Mutating a minibinder against queuine tRNA-ribosyltransferase

The target was queuine tRNA-ribosyltransferase from an unclassified Nitrososphaerota, possibly just one domain of it.

Target sequence: MDGEAKVRHTLDALFGQGVSRRLPRGIELERSRKNGRIKAVWHDGAVLCTLRPDGGIALSVRLAQMLLKSRRFAESCVEVSDEAAPFVASGRSVFCAHVTRCGTNVRAAADVAVVSRGRVIAVGRAALPHALVTSLDRGVAVRVRNGLKGGGGDGAR

Starting binder, 63 residues: MSDHEELVQRLRDNWDKFAEELKNSKDPAMAAAAQAGDIDAIVSIFPDDELKTILDTLQEQFD

Every structure and every effect on binding described here was computed, and none was measured.

Gln61→Arg, placed in the starting binder, shifted predicted binding unfavorably. Gln61, in the binder's fourth helix, had rested against the target's Arg138 and Gly139, and the mutant could not be placed on the target with confidence. A positive charge beside Arg138 may have been repelled. The starting binder remained the current lead.

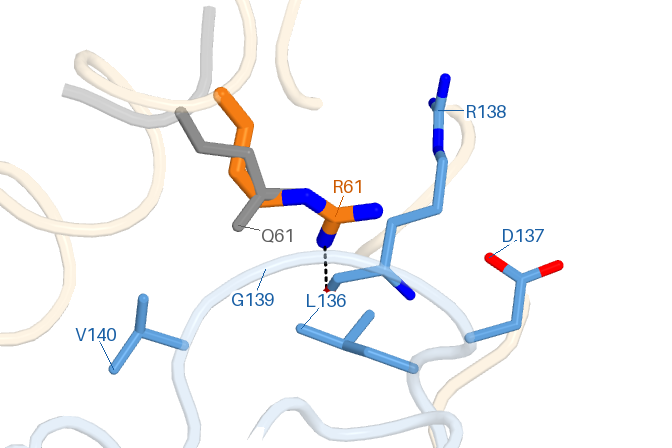
Gln61→Arg near target residues Leu136 to Val140, with the old side chain gray, the new one orange and the target blue. Throughout, dashed lines are the polar contacts of just the one model drawn; the text goes by what most predictions agree on, which may be fewer bonds.

Relative to the current lead, Ser25→Gln with Glu50→Ile was predicted to bind worse. Ser25, in a binder loop, had only grazed the target's Ala131, Leu132 and Ser135. Glu50, in the fourth helix, had lain against the target's Arg107 and Ala108 and hydrogen-bonded to the Ala108 backbone, which an isoleucine side chain cannot do. The mutant's position was uncertain, and either mutation could have been responsible.

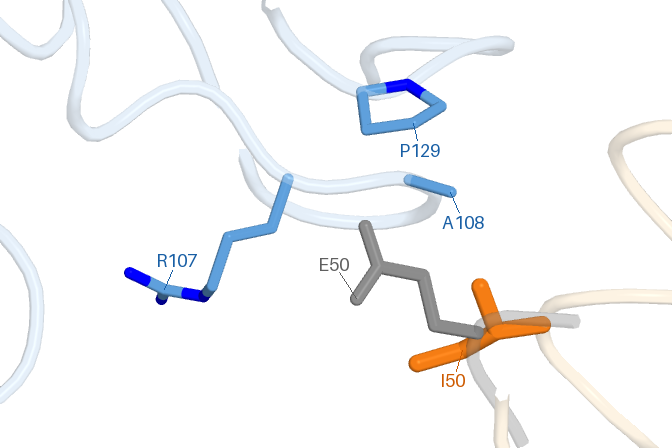
Glu50→Ile beside the target's Arg107, Ala108 and Pro129.

The binder with Glu60→Lys roughly matched the current lead in predicted binding. The charge reversal in the fourth helix removed a salt bridge to the target's Arg143, and the binder's Lys26 also left the target's Ser135. New contacts may have compensated: the binder's Leu58 met the target's Leu128, and its Gln61 reached the target's Val140. The mutation was not kept.

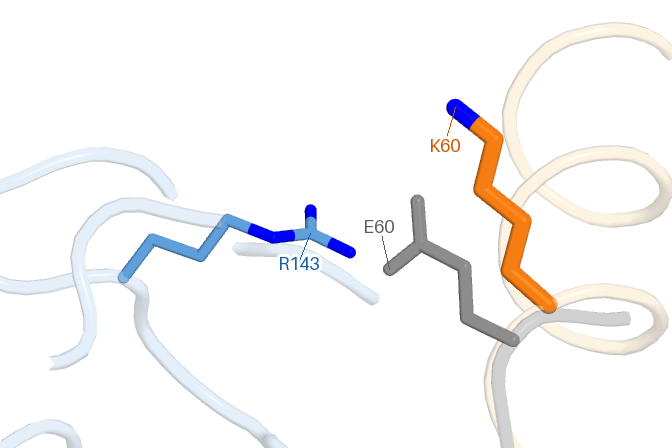
Glu60→Lys and the target's Arg143.

Putting Phe46→Lys and Ile54→Lys into the current lead moved predicted binding the wrong way. Loop residue Phe46 and fourth-helix residue Ile54 had both leaned on the target's Pro129, and no dependable binding arrangement emerged without them. A proline ring offers a nonpolar surface, probably a poor partner for charged lysines.

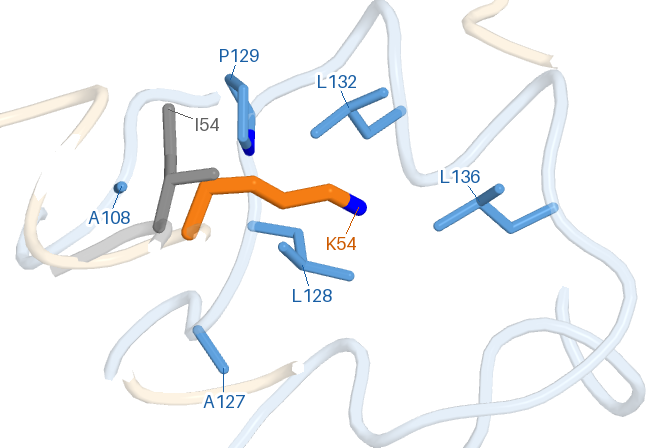
Ile54→Lys laid onto the earlier design's pose, near target residues including Leu128, Pro129 and Leu132.

Compared with the current lead, Glu21→Asp plus Glu50→Leu was expected to bind worse. Glu21, in the binder's first helix, had touched the target's Leu136 and formed a salt bridge with Arg138, despite the like charge of nearby Asp137. The shorter aspartate may not have reached Arg138, and leucine could not supply Glu50's hydrogen bond. With the mutant's placement unreliable, neither explanation could be checked.

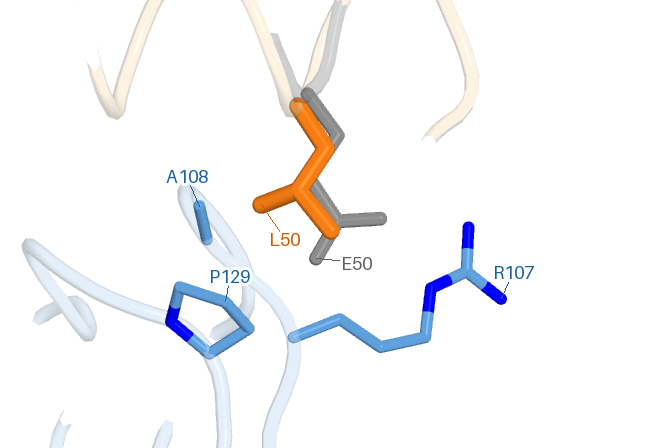
Glu50→Leu laid onto the earlier design's pose, beside the target's Arg107, Ala108 and Pro129.

The mutant carrying Glu50→Trp and Gln61→Phe underperformed the current lead in the prediction, and its place on the target was unclear. Bulky aromatic rings replaced polar side chains that had faced the target's Arg107 and Arg138, respectively. Both arginine and phenylalanine had now appeared at position 61 in poorer designs, so size might have mattered there as well as charge.

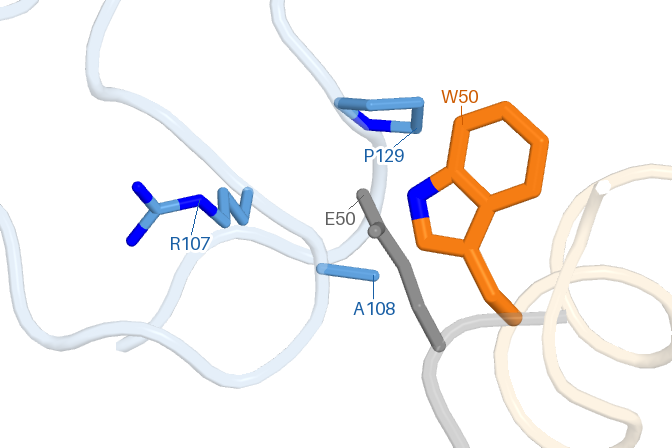
Glu50→Trp near the target's Arg107, Ala108 and Pro129.

Ser25→Gln alone, introduced into the current lead, had an unfavorable effect on predicted binding. Serine had merely brushed the target's Ala131, Leu132 and Ser135, yet glutamine left the complex poorly defined. Those light contacts did not explain the loss, though the loop may have depended on serine for its shape. The earlier pairing therefore could not be blamed on Glu50→Ile.

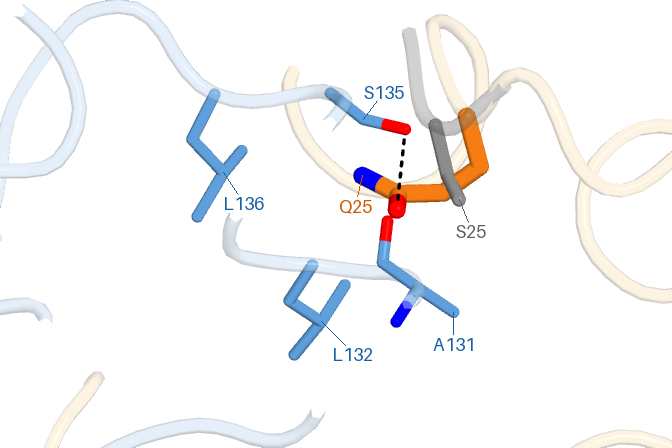
Ser25→Gln beside the target's Ala131, Leu132, Ser135 and Leu136.

Against the current lead, Ser25→Ala with Glu50→Pro was computed to bind worse, with no trustworthy placement. Alanine removed the loop serine's hydroxyl. Proline gave up Glu50's hydrogen bond to the target's Ala108 and may also have disturbed the fourth helix. Their effects could not be separated.

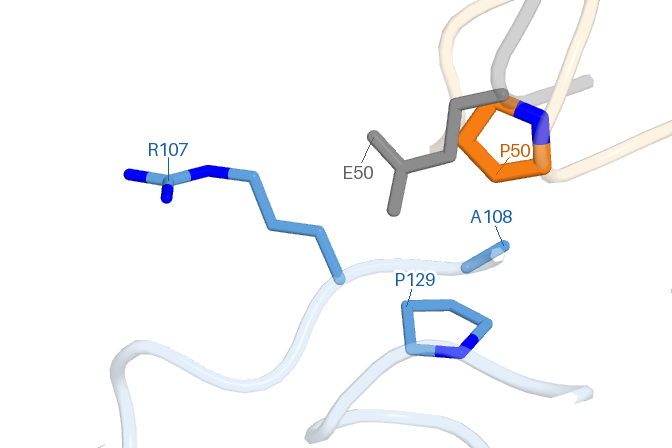
Glu50→Pro next to the target's Arg107, Ala108 and Pro129.

The binder with Ser25→Trp and Ile54→Tyr fell behind the current lead in predicted binding and found no convincing fit. Large rings replaced a small serine near the target's helix and a compact isoleucine against its Pro129. Crowding was plausible, although size alone would not account for every Ser25 mutant, since one carried alanine.

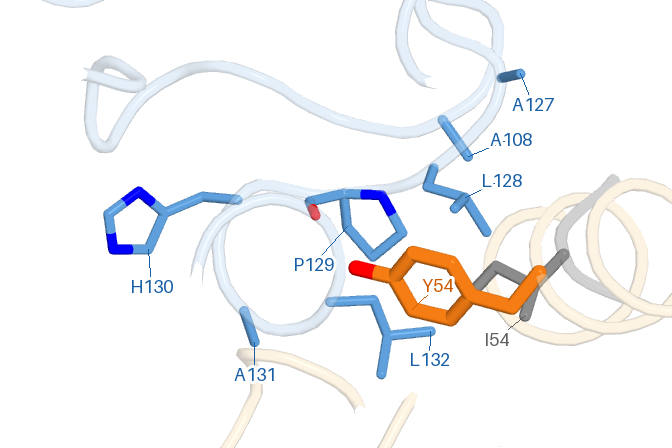
Ile54→Tyr laid onto the earlier design's pose, near the target's Ala108 and Ala127 to Leu132.

Thr53→Tyr, placed in the current lead, shifted predicted binding strongly in its favor. This fourth-helix threonine had touched only the target's Ala108. Tyrosine spread across Ala108, Ala109 and Ala127 and hydrogen-bonded to Arg143. The small alanines probably left room for a broad ring, whose hydroxyl suited the arginine beyond.

The binder's first helix also engaged further: the Lys17 backbone hydrogen-bonded to the target's Arg138, Phe18 met Leu136, and Glu21 bonded to the Asp137 backbone. The binder's Lys26 lost touch with the target's Ser135. This mutant became the current lead.

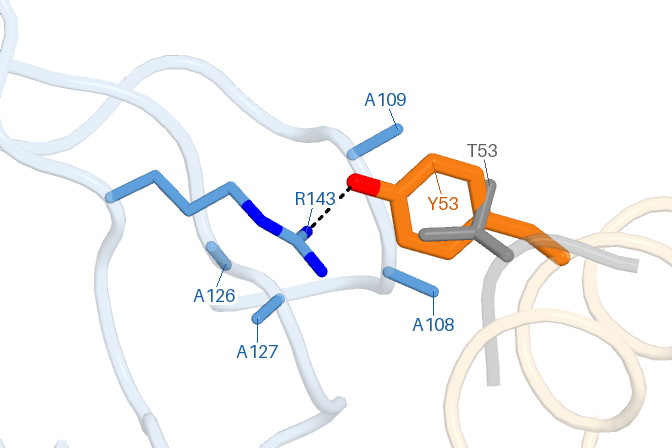
Thr53→Tyr with the target's Ala108, Ala109, Ala126, Ala127 and Arg143.

Relative to the new lead, Lys17→Gln with Glu50→Asp was predicted to bind far worse, and its position became uncertain. Lys17 had bonded to the target's Arg138 through its own backbone, which glutamine could also do in principle. Aspartate preserved Glu50's charge but may have been too short to reach the target's Ala108 backbone. Neither mutation was tested alone.

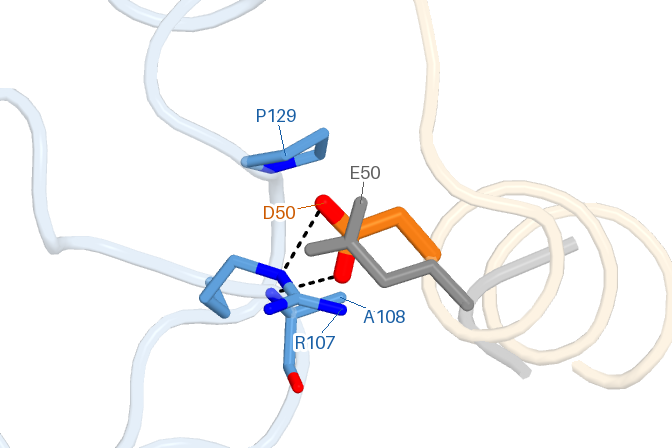
Glu50→Asp near the target's Arg107, Ala108 and Pro129.

The mutant with Glu50→Ile and Ile54→Arg trailed the current lead by a large predicted margin and could not be reliably positioned. It lost the side chain that bonded to the target's Ala108 and put a long, charged one where isoleucine had met Pro129. As with lysine and tyrosine at position 54, the replacement was probably too long and polar, though each came with another mutation.

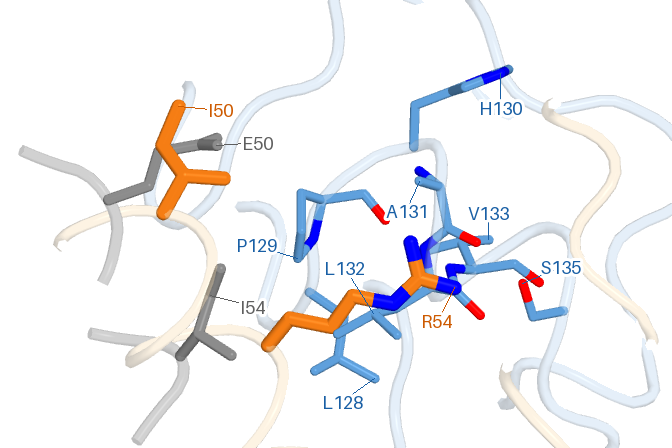
Glu50→Ile and Ile54→Arg laid onto the earlier design's pose, with target residues Leu128 to Val133 and Ser135.

Adding Glu60→Ala and Phe62→Trp to the current lead shifted predicted binding sharply downward and left the complex unresolved. Glu60 had paired with the target's Arg143, while Phe62, near the end of the fourth helix, had sat against its Leu136 and Arg138. Because Glu60→Lys had lost the same salt bridge harmlessly in the starting binder, the larger tryptophan was the likelier cause, though unproven.

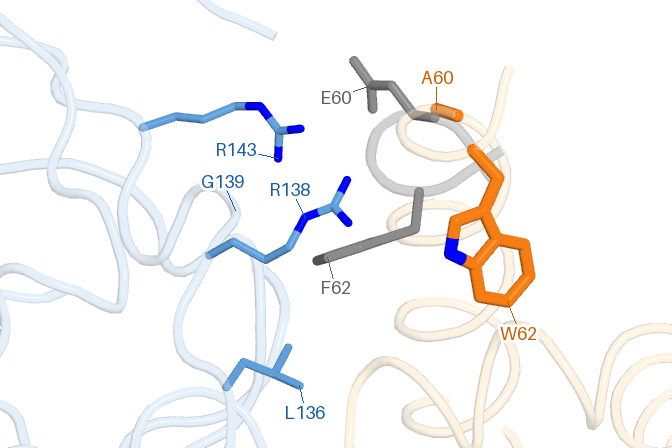
Phe62→Trp and Glu60→Ala with the target's Leu136, Arg138, Gly139 and Arg143.

Compared with the current lead, Ala32→Arg with Thr57→Ser was expected to bind better. Position 32, in the second helix, made no lasting target contact before or after. In the fourth helix, Ser57 kept threonine's contacts with the target's Ala127 and Leu128, including the hydrogen bond to the Ala127 backbone. It also bonded to Arg143, as Thr57 had in the starting binder but not in the current lead.

The binder's Leu58 gained contact with the target's Leu128, Gln61 traded the target's Val140 for Arg138, and Glu60 lost its salt bridge. Dropping a methyl group may have let the helix settle differently, but serine could not be credited alone. Both mutations were carried into the new lead.

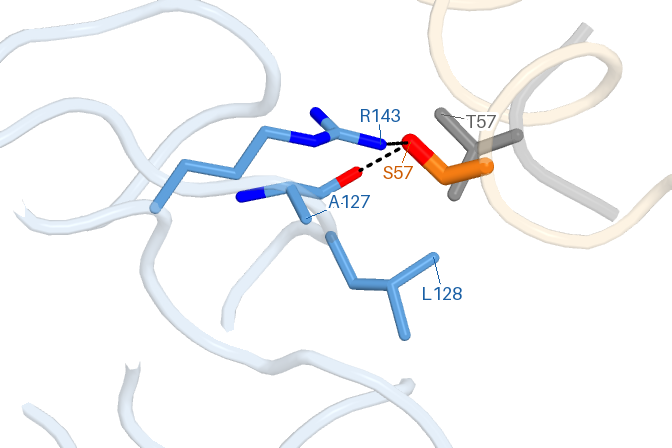
Thr57→Ser beside the target's Ala127, Leu128 and Arg143.

The binder with Glu6→Arg was about level with the current lead in predicted binding. Neither side chain at this first-helix position held any contact with the target, which probably explained why reversing the charge mattered so little. It was not kept.

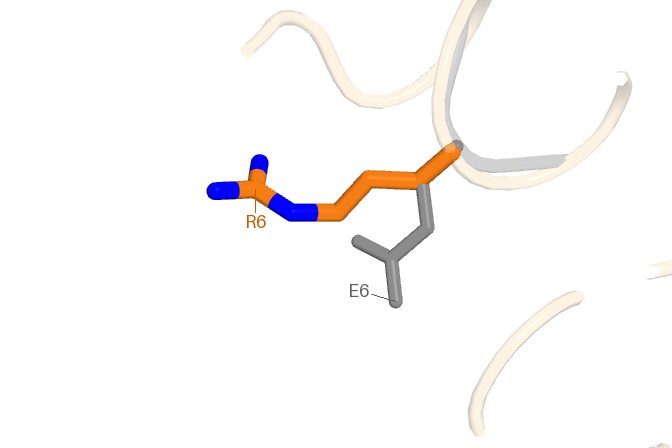
Glu6→Arg, with no target residue close enough to be drawn.

Ser44→Asp and Pro47→Ser, placed together in the current lead, caused a large unfavorable shift in predicted binding, with no credible placement. Neither Ser44 in the third helix nor Pro47 in the following loop had been in steady contact with the target, so contacts offered no explanation. The rigid proline might have helped position the binder's Phe46 and fourth helix.

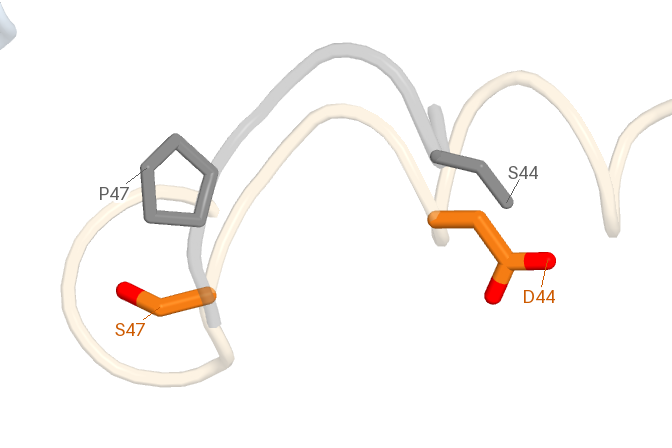
Ser44→Asp and Pro47→Ser, with no target residue close enough to be drawn.

Relative to the current lead, Asp40→Glu was predicted to bind about the same. This third-helix position kept its charge and remained out of contact with the target. The binder's Asp49 and Glu50 formed new salt bridges with the target's Arg107, but these brought no clear benefit, and the lead stayed unchanged.

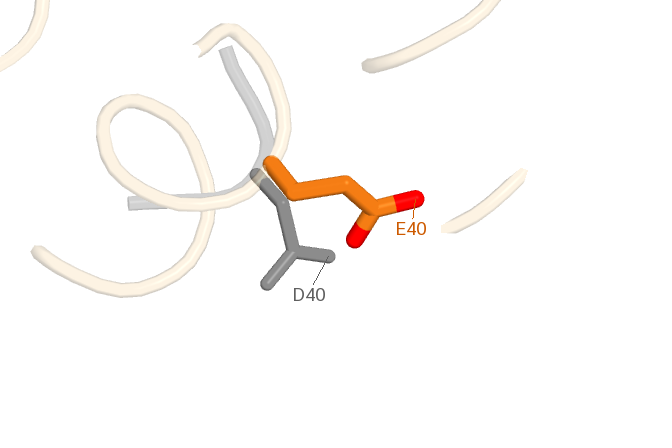
Asp40→Glu, with no target residue close enough to be drawn.

The mutant with Asp27→His and Pro47→Ser fell far short of the current lead in predicted binding, and its position was doubtful. Asp27, in a binder loop, had touched the target's Ala131, where histidine may have fit poorly. Pro47→Ser had now appeared in two large losses, making it a suspect, although it was never isolated.

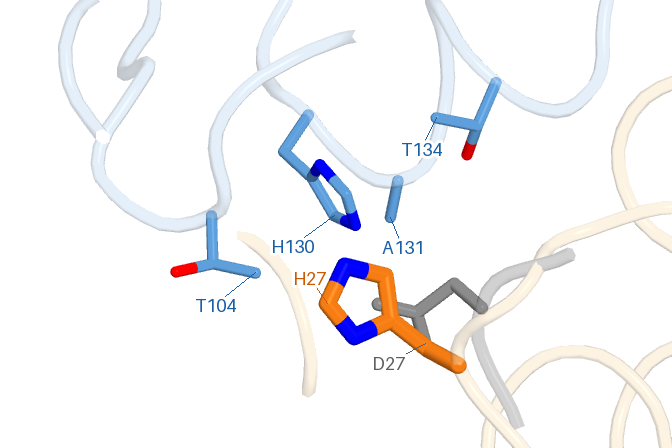
Asp27→His laid onto the earlier design's pose, near the target's Thr104, His130, Ala131 and Thr134.

The best design overall carried Ala32→Arg, Thr53→Tyr and Thr57→Ser. Its interface was modelled with confidence, and it was predicted to bind far better than the starting binder.

Final sequence: MSDHEELVQRLRDNWDKFAEELKNSKDPAMARAAQAGDIDAIVSIFPDDELKYILDSLQEQFD

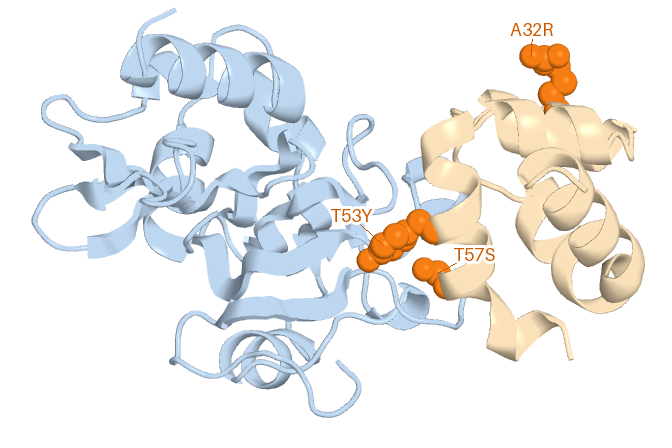
The final complex, with the target pale blue, the binder pale orange and the side chains that differ from the start as orange spheres.

For this target, the predictions most clearly favored tyrosine at binder position 53, covering the target's Ala108, Ala109 and Ala127 and bonding to Arg143. Beside it, they favored a small hydroxyl side chain at 57, bonding to the Ala127 backbone and Arg143. Nonpolar binder residues covered the neighboring surface: Phe46 and Ile54 on the target's Pro129, Leu58 on Leu128, Met30 on Ala131 and Phe18 on Leu136. Polar ones held the edges, with Glu50 at the target's Ala108 backbone, Ser25 at Ser135, and Glu21, Gln61 and the Lys17 backbone at Arg138.

The predictions argued against glutamine at binder position 25 and arginine at 61. More tentatively, because the mutations came in pairs, they disfavored charged or bulky replacements against the target's Pro129, tryptophan at binder position 62, and replacing the binder's Glu50 or Pro47. Salt bridges were a poor guide by themselves: losing the one to the target's Arg143 or gaining those to Arg107 left predicted binding about where it was.